# Shaping a minibinder for a deazaflavin-dependent oxidoreductase

The target is a deazaflavin-dependent oxidoreductase of the nitroreductase family, from Actinomycetota.

Target sequence: MSKTITQNATPPTPIIDSPTDWVRKHINTYVATDGADGHNYKGVMSMLLTTQGRKTGAWNRSALFYGSDGDDVILIASNGGAPKHPLWYENLVQNAQVWVQVGSDKYWATAIVTDPQDPLSQHSRLWALMCEVWPAYNEYQVTADAVGRVIPLVILRRN

Starting binder, 85 residues: MTEKEKLEKYFEEVEKEVFKDFDKEQKETYEHVKEAIFIRQNKKGYDKNTAKNIKMLIEIMAFDSQLSDKVYKPLMKVVKKLEKE

The predicted pose of the binder on its target:
Amino acid sequence: MSKTITQNATPPTPIIDSPTDWVRKHINTYVATDGADGHNYKGVMSMLLTTQGRKTGAWNRSALFYGSDGDDVILIASNGGAPKHPLWYENLVQNAQVWVQVGSDKYWATAIVTDPQDPLSQHSRLWALMCEVWPAYNEYQVTADAVGRVIPLVILRRN
Amino acid sequence: MTEKEKLEKYFEEVEKEVFKDFDKEQKETYEHVKEAIFIRQNKKGYDKNTAKNIKMLIEIMAFDSQLSDKVYKPLMKVVKKLEKE
């Protein structure tokens, strides 16, 4: 059953990795080991997200903590609560087609931004899910509140 | 000196060293991280865990964004100054 969906996934090219040396090394090791080294990052599960830069057209790869909701990957665009959204979030708002690697699993996905004002809110439930992954997200939202930023939550759905 | 006063001092020392070499975007990014640090630490309080908390925040922000080493390294220098106390 699971093997009847064969996706000949071709990654975007070229990919530019993080300009932070140690993050780039983490990403390189993650890729080189097909996730065996890096998927569990110091006890927290991490993934690689590749988004297209809206000005350059270049594909930029970031390392992120993530949660799972069924087959969906869940991300929080926290940027530590700083005043601006992280660039990967701004990129996927402009082009929702993103390349995903979770461990050895690699695929194209569609990014879906949740609406925090939705009363039946996938946002509220998924936020709680993500705090089980990384409890500090609540503290980042407090920081973001002080600077007038609502931290976005993103669902990555496999194409 | 209080931990907050140490942190303010170490930011000032590092800024004297590096701001002359920052372009506008690098300075803005640096200032946004610094703002997030102080907002967070002012709410958590300042104690012997402050350096650890700040380090974790900077490292998470490096993950979340493409923070250049030109901004990241000065921020971590502040952490290292605070750790030496």
């Amino acid at each position: 059953m699971s093997k009847t969906i064969t996706q000949n996934a071709t990654p975007p090219t070229p990919i530019i990795d993080s300009p932070t040396d140690w993050v780039r090394k983490h990403i390189n090791t993650y890729v080189a080991t097909d996730g065996a080294d890096g998927h569990n990052y110091k006890g927290v599960m991490s993934m690689l997200l590749t988004t297209q830069g809206r000005k350059t057209g270049a594909w930029n790869r970031s390392a992120l903590f993530y949660g799972s909701d069924g087959d969906d990957v869940i991300l929080i665009a926290s940027n530590g609560g700083a005043p601006k959204h992280p660039l990967w979030y701004e990129n996927l708002v402009q082009n929702a087609q993103v390349w995903v690697q979770v461990g050895s699993d690699k695929y194209w996905a569609t990014a879906i931004v949740t609406d925090p004002q939705d009363p039946l809110s996938q946002h509220s439930r998924l936020w709680a899910l993500m705090c089980e992954v990384w409890p500090a997200y609540n503290e980042y939202q407090v920081t973001a509140d002080a600077v007038g930023r609502v931290i976005p939550l993103v669902i990555l759905r496999r194409n | 000196m209080t931990e907050k006063e140490k942190l303010e001092k170490y930011f000032e020392e590092v800024e004297k060293e590096v701001f002359k070499d920052f372009d506008k975007e690098q300075k803005e990014t640096y200032e946004h991280v610094k703002e997030a640090i102080f907002i967070r630490q002012n709410k958590k309080g300042y104690d012997k865990n402050t350096a650890k908390n700040i380090k974790m925040l900077i490292e998470i922000m490096a993950f979340d964004s493409q923070l250049s080493d030109k901004v990241y390294k000065p921020l971590m220098k502040v952490v290292k100054k605070l750790e030496k106390e």

The site includes the target's Pro19–Trp22 segment, a strand carrying Phe65, a loop from Ser78 to Lys84, and a helical face from Glu139 to Val147. Binder helix 2 lies against that loop and helical face, helix 3 spans the centre, and helix 4 meets the Trp22 segment. All structures and binding outcomes here are computed predictions, not experimental findings.

Each binder mutant is made from and compared with the baseline, the best design so far, which changes only when a mutant improves on it.

## T29Q

If T29Q is introduced, the predicted verdict for binding is no real change. Neither threonine nor glutamine at this helix 2 position keeps contact with the target, and the starting design remains the baseline.

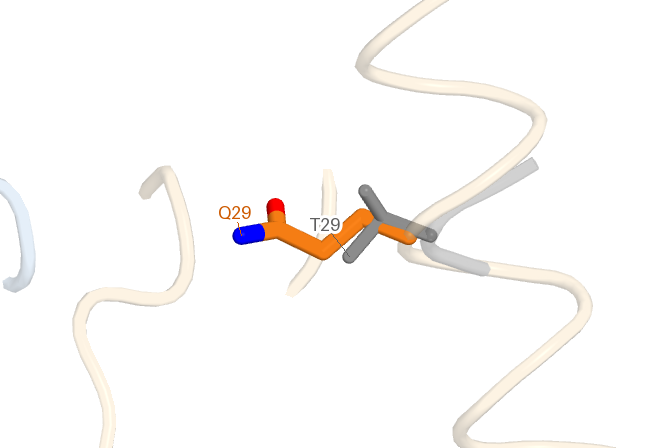
T29Q, with no target residue near enough to draw; close-ups show old side chains in gray, new ones in orange and target residues in blue. Here and below, any dashes link polar atoms that lie close in one sampled model; only those that persist from model to model count as bonds in the text.

## R40S

The model output for R40S is improved binding. Binder Arg40, on helix 2, gives up a salt bridge with target Glu139, and serine only grazes target Thr143. Elsewhere, binder Gln66 gains hydrogen bonds to target Ser62 and the Arg61 backbone, so the smaller side chain may let the binder settle better. R40S is carried forward.

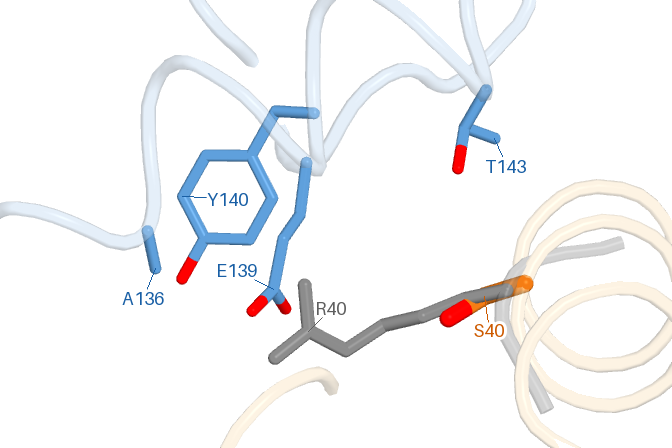
R40S beside target Glu139, Tyr140 and Thr143.

## E35D, D64A and Y72L

The modelled interface after E35D, D64A and Y72L is far less stable. The shorter Asp35 no longer reaches target Val147, Ala64 cannot hydrogen-bond to target Ser78, and Leu72 retains packing on target Trp22 but loses the hydrogen bond to it. The binder shifts, and no single mutation can be blamed.

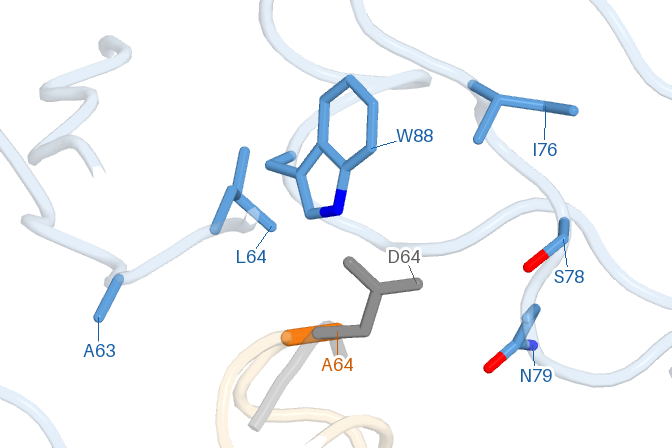
D64A near target Ser78, Asn79 and Trp88.

## E35K, L67M and Y72R

The predicted consequence of E35K, L67M and Y72R is greatly weakened binding. Lys35 leaves target Val147, the backbone hydrogen bond of loop residue 67 moves from target Thr20 to Trp22, and Arg72 lacks tyrosine's hydrogen bond to that tryptophan. The binder again shifts, losing part of its helix 2 packing.

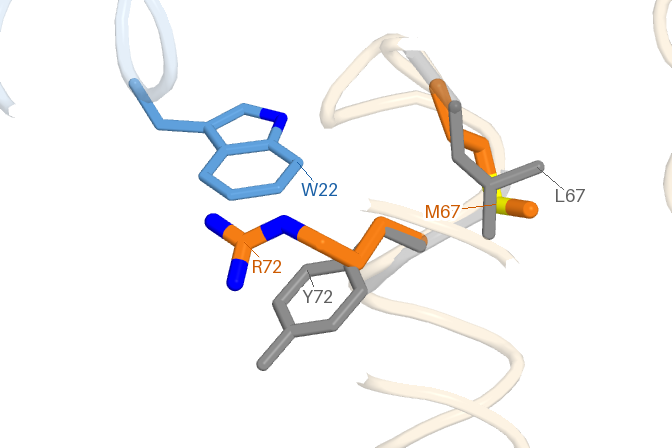
Y72R and L67M near target Trp22, with the old binder laid onto the new pose.

## H32Q, I60L and F63M

Computed binding after H32Q, I60L and F63M remains comparable. Gln32 rests on target Pro83 and Lys84, as histidine does. On helix 3, Leu60 keeps target Tyr140 but loses Phe65, while Met63 covers less surface than phenylalanine yet still meets target Trp22, Ala63 and Phe65. The baseline stands.

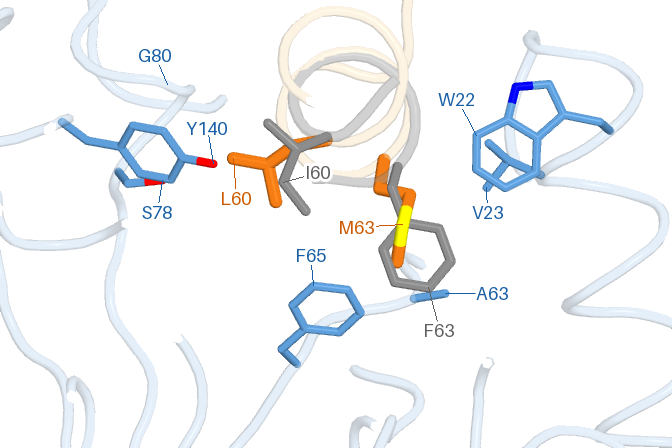
F63M and I60L among target Trp22, Phe65 and Tyr140.

## H32Q, F63M and P74A

If H32Q, F63M and P74A are introduced, the predicted verdict is improvement. Binder Gln32 and Met63 make the same contacts as in the previous mutant, and position 74, in helix 4, has no lasting target contact before or after. The advantage over that mutant could come from retaining binder Ile60 or from replacing proline with helix-friendly alanine. All three mutations join the baseline.

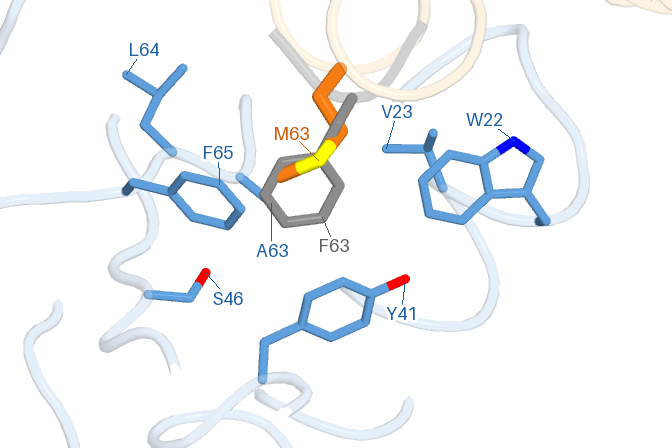
F63M against target Trp22, Tyr41, Ala63 and Phe65.

## D64I and L67E

For D64I with L67E, the model gives severely impaired binding. In the baseline, Asp64 hydrogen-bonds to target Ser78 and the Asn79 backbone, and the Leu67 backbone pairs with target Thr20. Isoleucine cannot supply aspartate's side-chain bonds, but the mutant cannot be placed reliably, so the cause is uncertain.

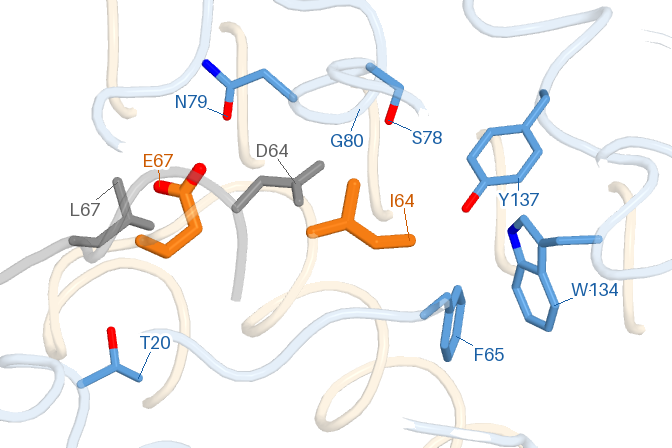
D64I and L67E with target Thr20, Ser78 and Asn79.

## I39D

The interface after I39D is expected to be much less stable. Binder Ile39, on helix 2, nestles against target Thr143 and Ala146, whereas aspartate merely brushes that helix. Packing is also lost at binder positions 32, 57 and 61. A short, charged side chain probably suits this largely nonpolar patch poorly.

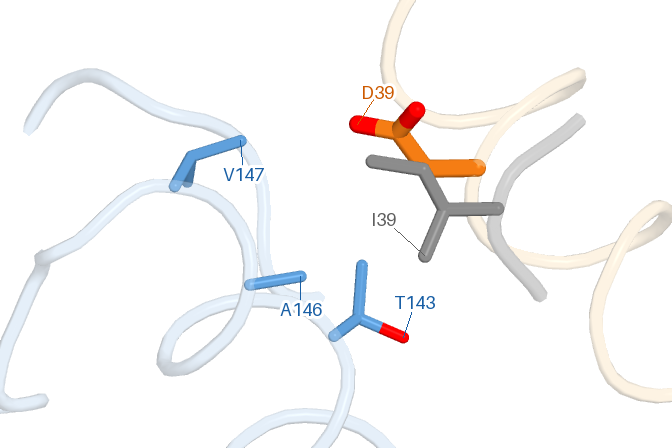
I39D facing target Thr143, Ala146 and Val147.

## A36Q and M61V

The computed consequence of A36Q and M61V is weakened binding. Where Ala36 simply touches target Ala82, glutamine adds hydrogen bonds to the backbone of target Asn79 and Gly80. Val61, however, scarcely reaches these residues, which methionine covers. Either the lost reach or crowding by glutamine may outweigh the new bonds.

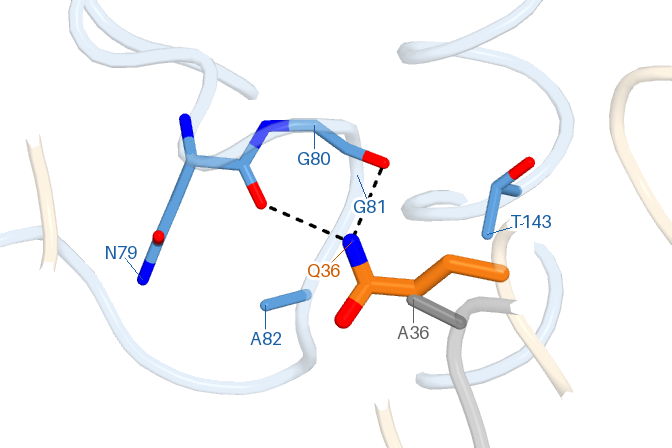
A36Q beside target Asn79, Gly80, Ala82 and Thr143.

## L57N, M61Y and D64S

Predicted binding after L57N, M61Y and D64S deteriorates. Along helix 3, Asn57 largely gives up leucine's packing on target Gly80 and Tyr140, and Tyr61 trades target Gly80 for Ala82. Ser64 bonds through its backbone to target Trp88 but lacks the bonds to Ser78 and Asn79. Both nonpolar and polar losses may contribute.

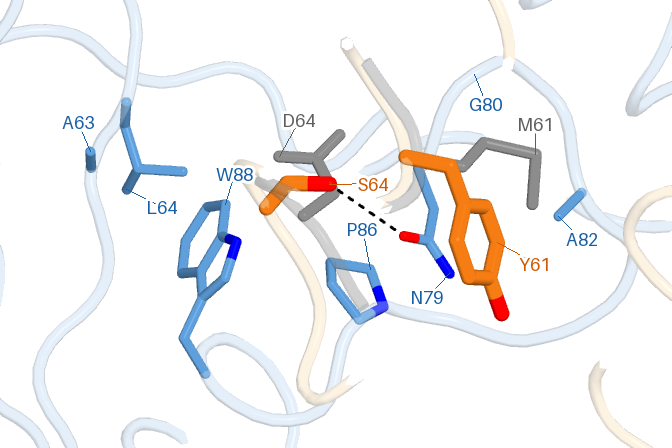
D64S and M61Y near target Asn79, Ala82 and Trp88.

## M61T and D64V

If M61T and D64V are introduced, the predicted verdict is severe impairment. Thr61 hydrogen-bonds to target Tyr140 and Val64 leans on target Leu64, but both abandon the target's Ser78–Gly80 stretch. The new contacts apparently cannot replace the hold on that loop.

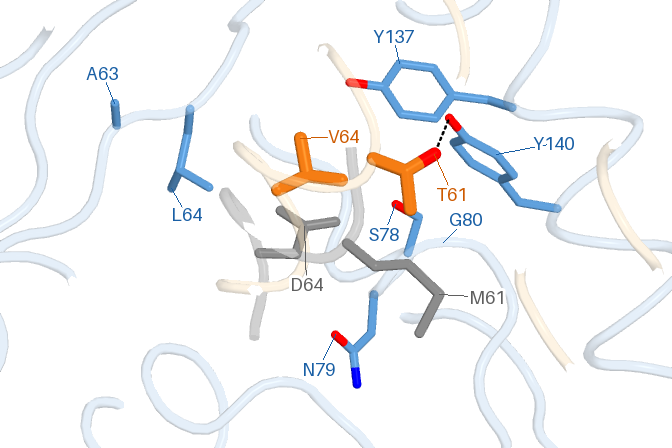
D64V and M61T among target Leu64, Ser78, Asn79 and Tyr140.

## S68F

The model output for S68F is greatly impaired binding. Both serine and phenylalanine only skim target Pro19, so the contacts do not explain the result. The binder loop may accommodate a bulky ring poorly.

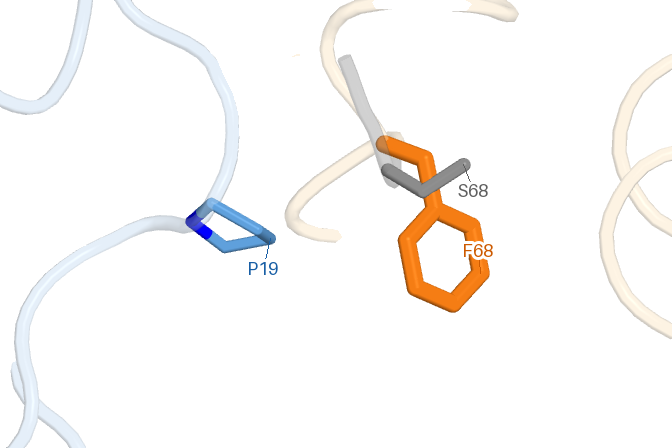
S68F beside target Pro19.

## K44H, S65H and Y72S

The modelled interface after K44H, S65H and Y72S is far less stable. His44 replaces a salt bridge to target Glu139 with a hydrogen bond and packing. His65 leaves target Asn79 for Ser18, Pro19, Arg61 and Ser62, and Ser72 loses target Trp22 altogether. Backbone pairing with target Pro19 and Thr20 also disappears, leaving several possible causes.

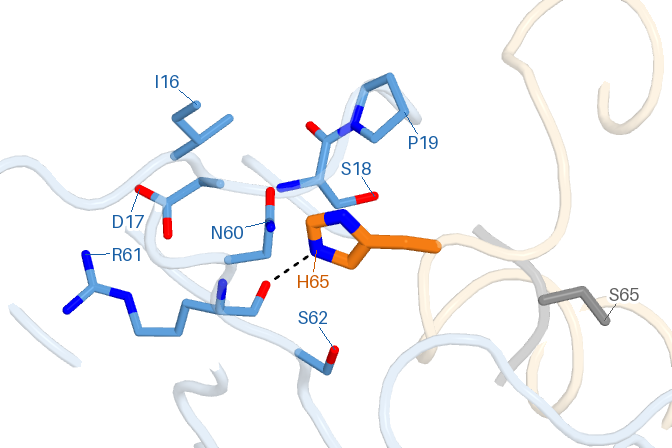
S65H near target Ser18, Pro19, Arg61 and Ser62, with the old binder laid onto the new pose.

## E59D and I60L

The predicted consequence of E59D and I60L is preserved binding. Asp59 lies against target Trp22 as glutamate does, and Leu60 keeps target Phe65 and Tyr140 while losing Trp134. These conservative helix 3 mutations seem tolerated together but are not adopted here.

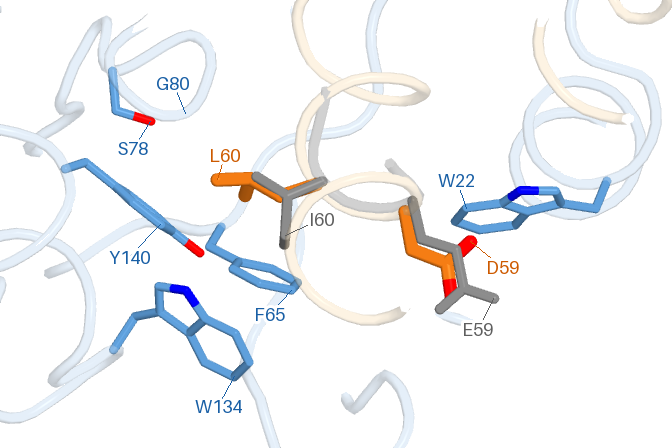
I60L and E59D with target Trp22, Phe65, Trp134 and Tyr140.

## I60F and Y72R

Computed binding after I60F and Y72R deteriorates sharply. Phe60 keeps isoleucine's aromatic partners and adds target Val44 and Tyr137. Arg72 loses the hydrogen bond to target Trp22 and brings positive charge near target Lys42. The binder shifts and its helix 2 contacts rearrange, which could reflect added bulk, the missing tyrosine or both.

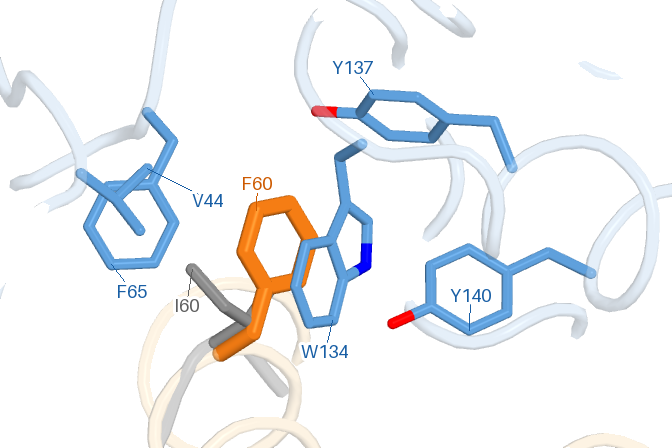
I60F among target Val44, Phe65, Trp134, Tyr137 and Tyr140, with the old binder laid onto the new pose.

## A62K

If A62K is introduced, the expected verdict for binding is severe impairment. Binder Ala62, on helix 3, sits directly against target Trp22, and the lysine mutant has no dependable docked position. There is probably too little room for a long, charged side chain.

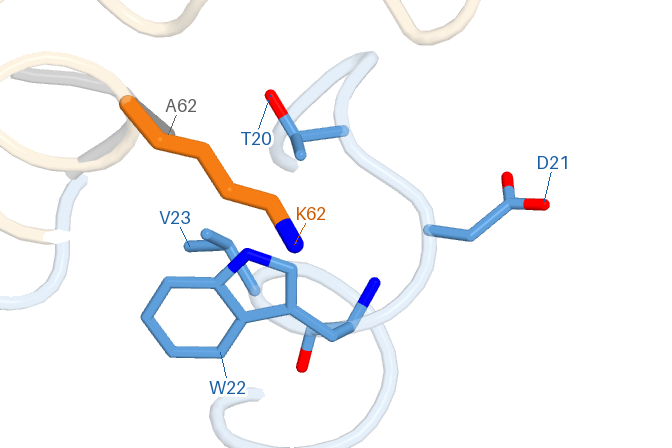
A62K near target Thr20 and Trp22, with the mutant laid onto the earlier design's pose.

## D69I

For D69I, the model gives much poorer binding. Binder Asp69, on helix 4, hydrogen-bonds to the backbone of target Asp21 and pairs its own backbone with target Pro19. Isoleucine retains only packing on Asp21. The hydrogen bonds appear to matter more than relief from neighbouring negative charges.

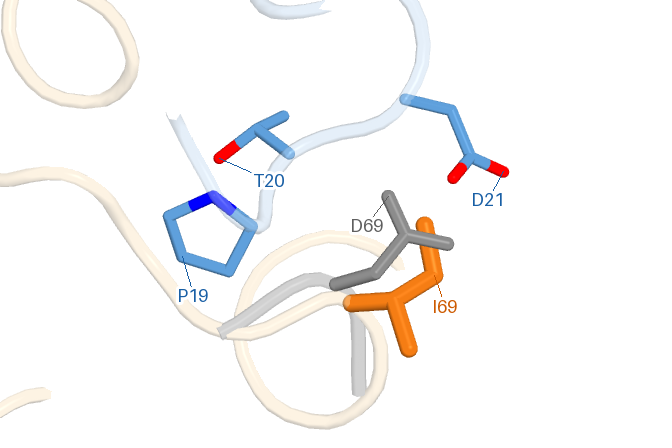
D69I beside target Pro19, Thr20 and Asp21.

## E35I and E59D

The interface after E35I and E59D is predicted to be more stable. Binder Glu35 only brushes target Pro83 and Val147, whereas isoleucine settles on the proline ring. Asp59 keeps target Trp22, and binder Gln32 gains a hydrogen bond to the backbone of target Lys84. Nonpolar packing by Ile35 is a plausible explanation, although neither mutation is tested alone. Both are carried forward.

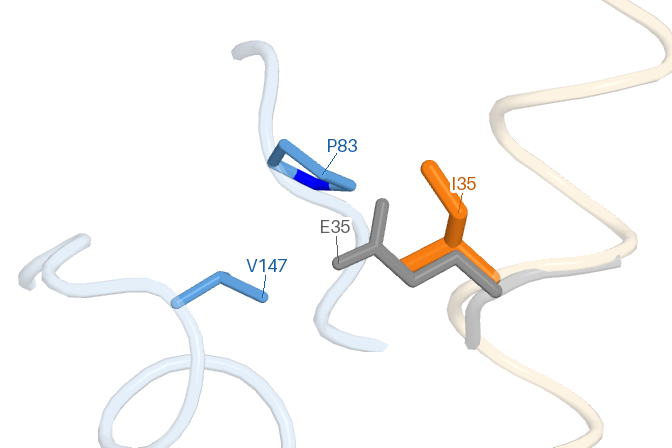
E35I near target Pro83 and Val147.

## H32Q, E35I, R40S, E59D, F63M and P74A together

The best design combines these mutations and is predicted to bind far better than the start.

Final sequence: MTEKEKLEKYFEEVEKEVFKDFDKEQKETYEQVKIAIFISQNKKGYDKNTAKNIKMLIDIMAMDSQLSDKVYKALMKVVKKLEKE

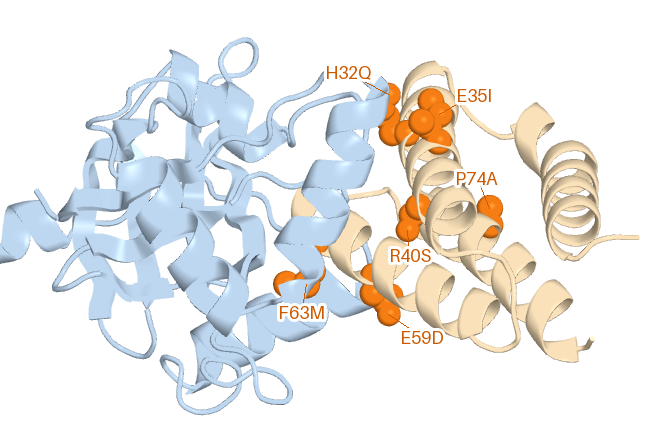
The final complex, with the target pale blue, the binder pale orange and side chains that differ from the start as orange spheres.

## What the target wants from a binder

The predictions favor a nonpolar centre on helix 3: Leu57 and Met61 against the target's Gly80 loop, and Ile60 and Met63 among its aromatic residues. On helix 2, they favor Ile39 against target Thr143 and Ala146, a small serine at 40, and probably a nonpolar residue at 35.

Around this centre, the favored designs keep well-placed polar groups: binder Asp64 for target Ser78 and Asn79, Asp69 for the target's Asp21 backbone, Tyr72 for target Trp22, and Lys44 for target Glu139. Of these, only Asp69 is tested alone, but every mutant replacing Asp64 or Tyr72 fares worse.

The predictions disfavor aspartate at binder position 39, a long charged side chain at 62, a bulky ring at 68, and nonpolar replacements at 64 or 69. They also caution against gaining contacts in one place at the cost of the hold on the target's loops.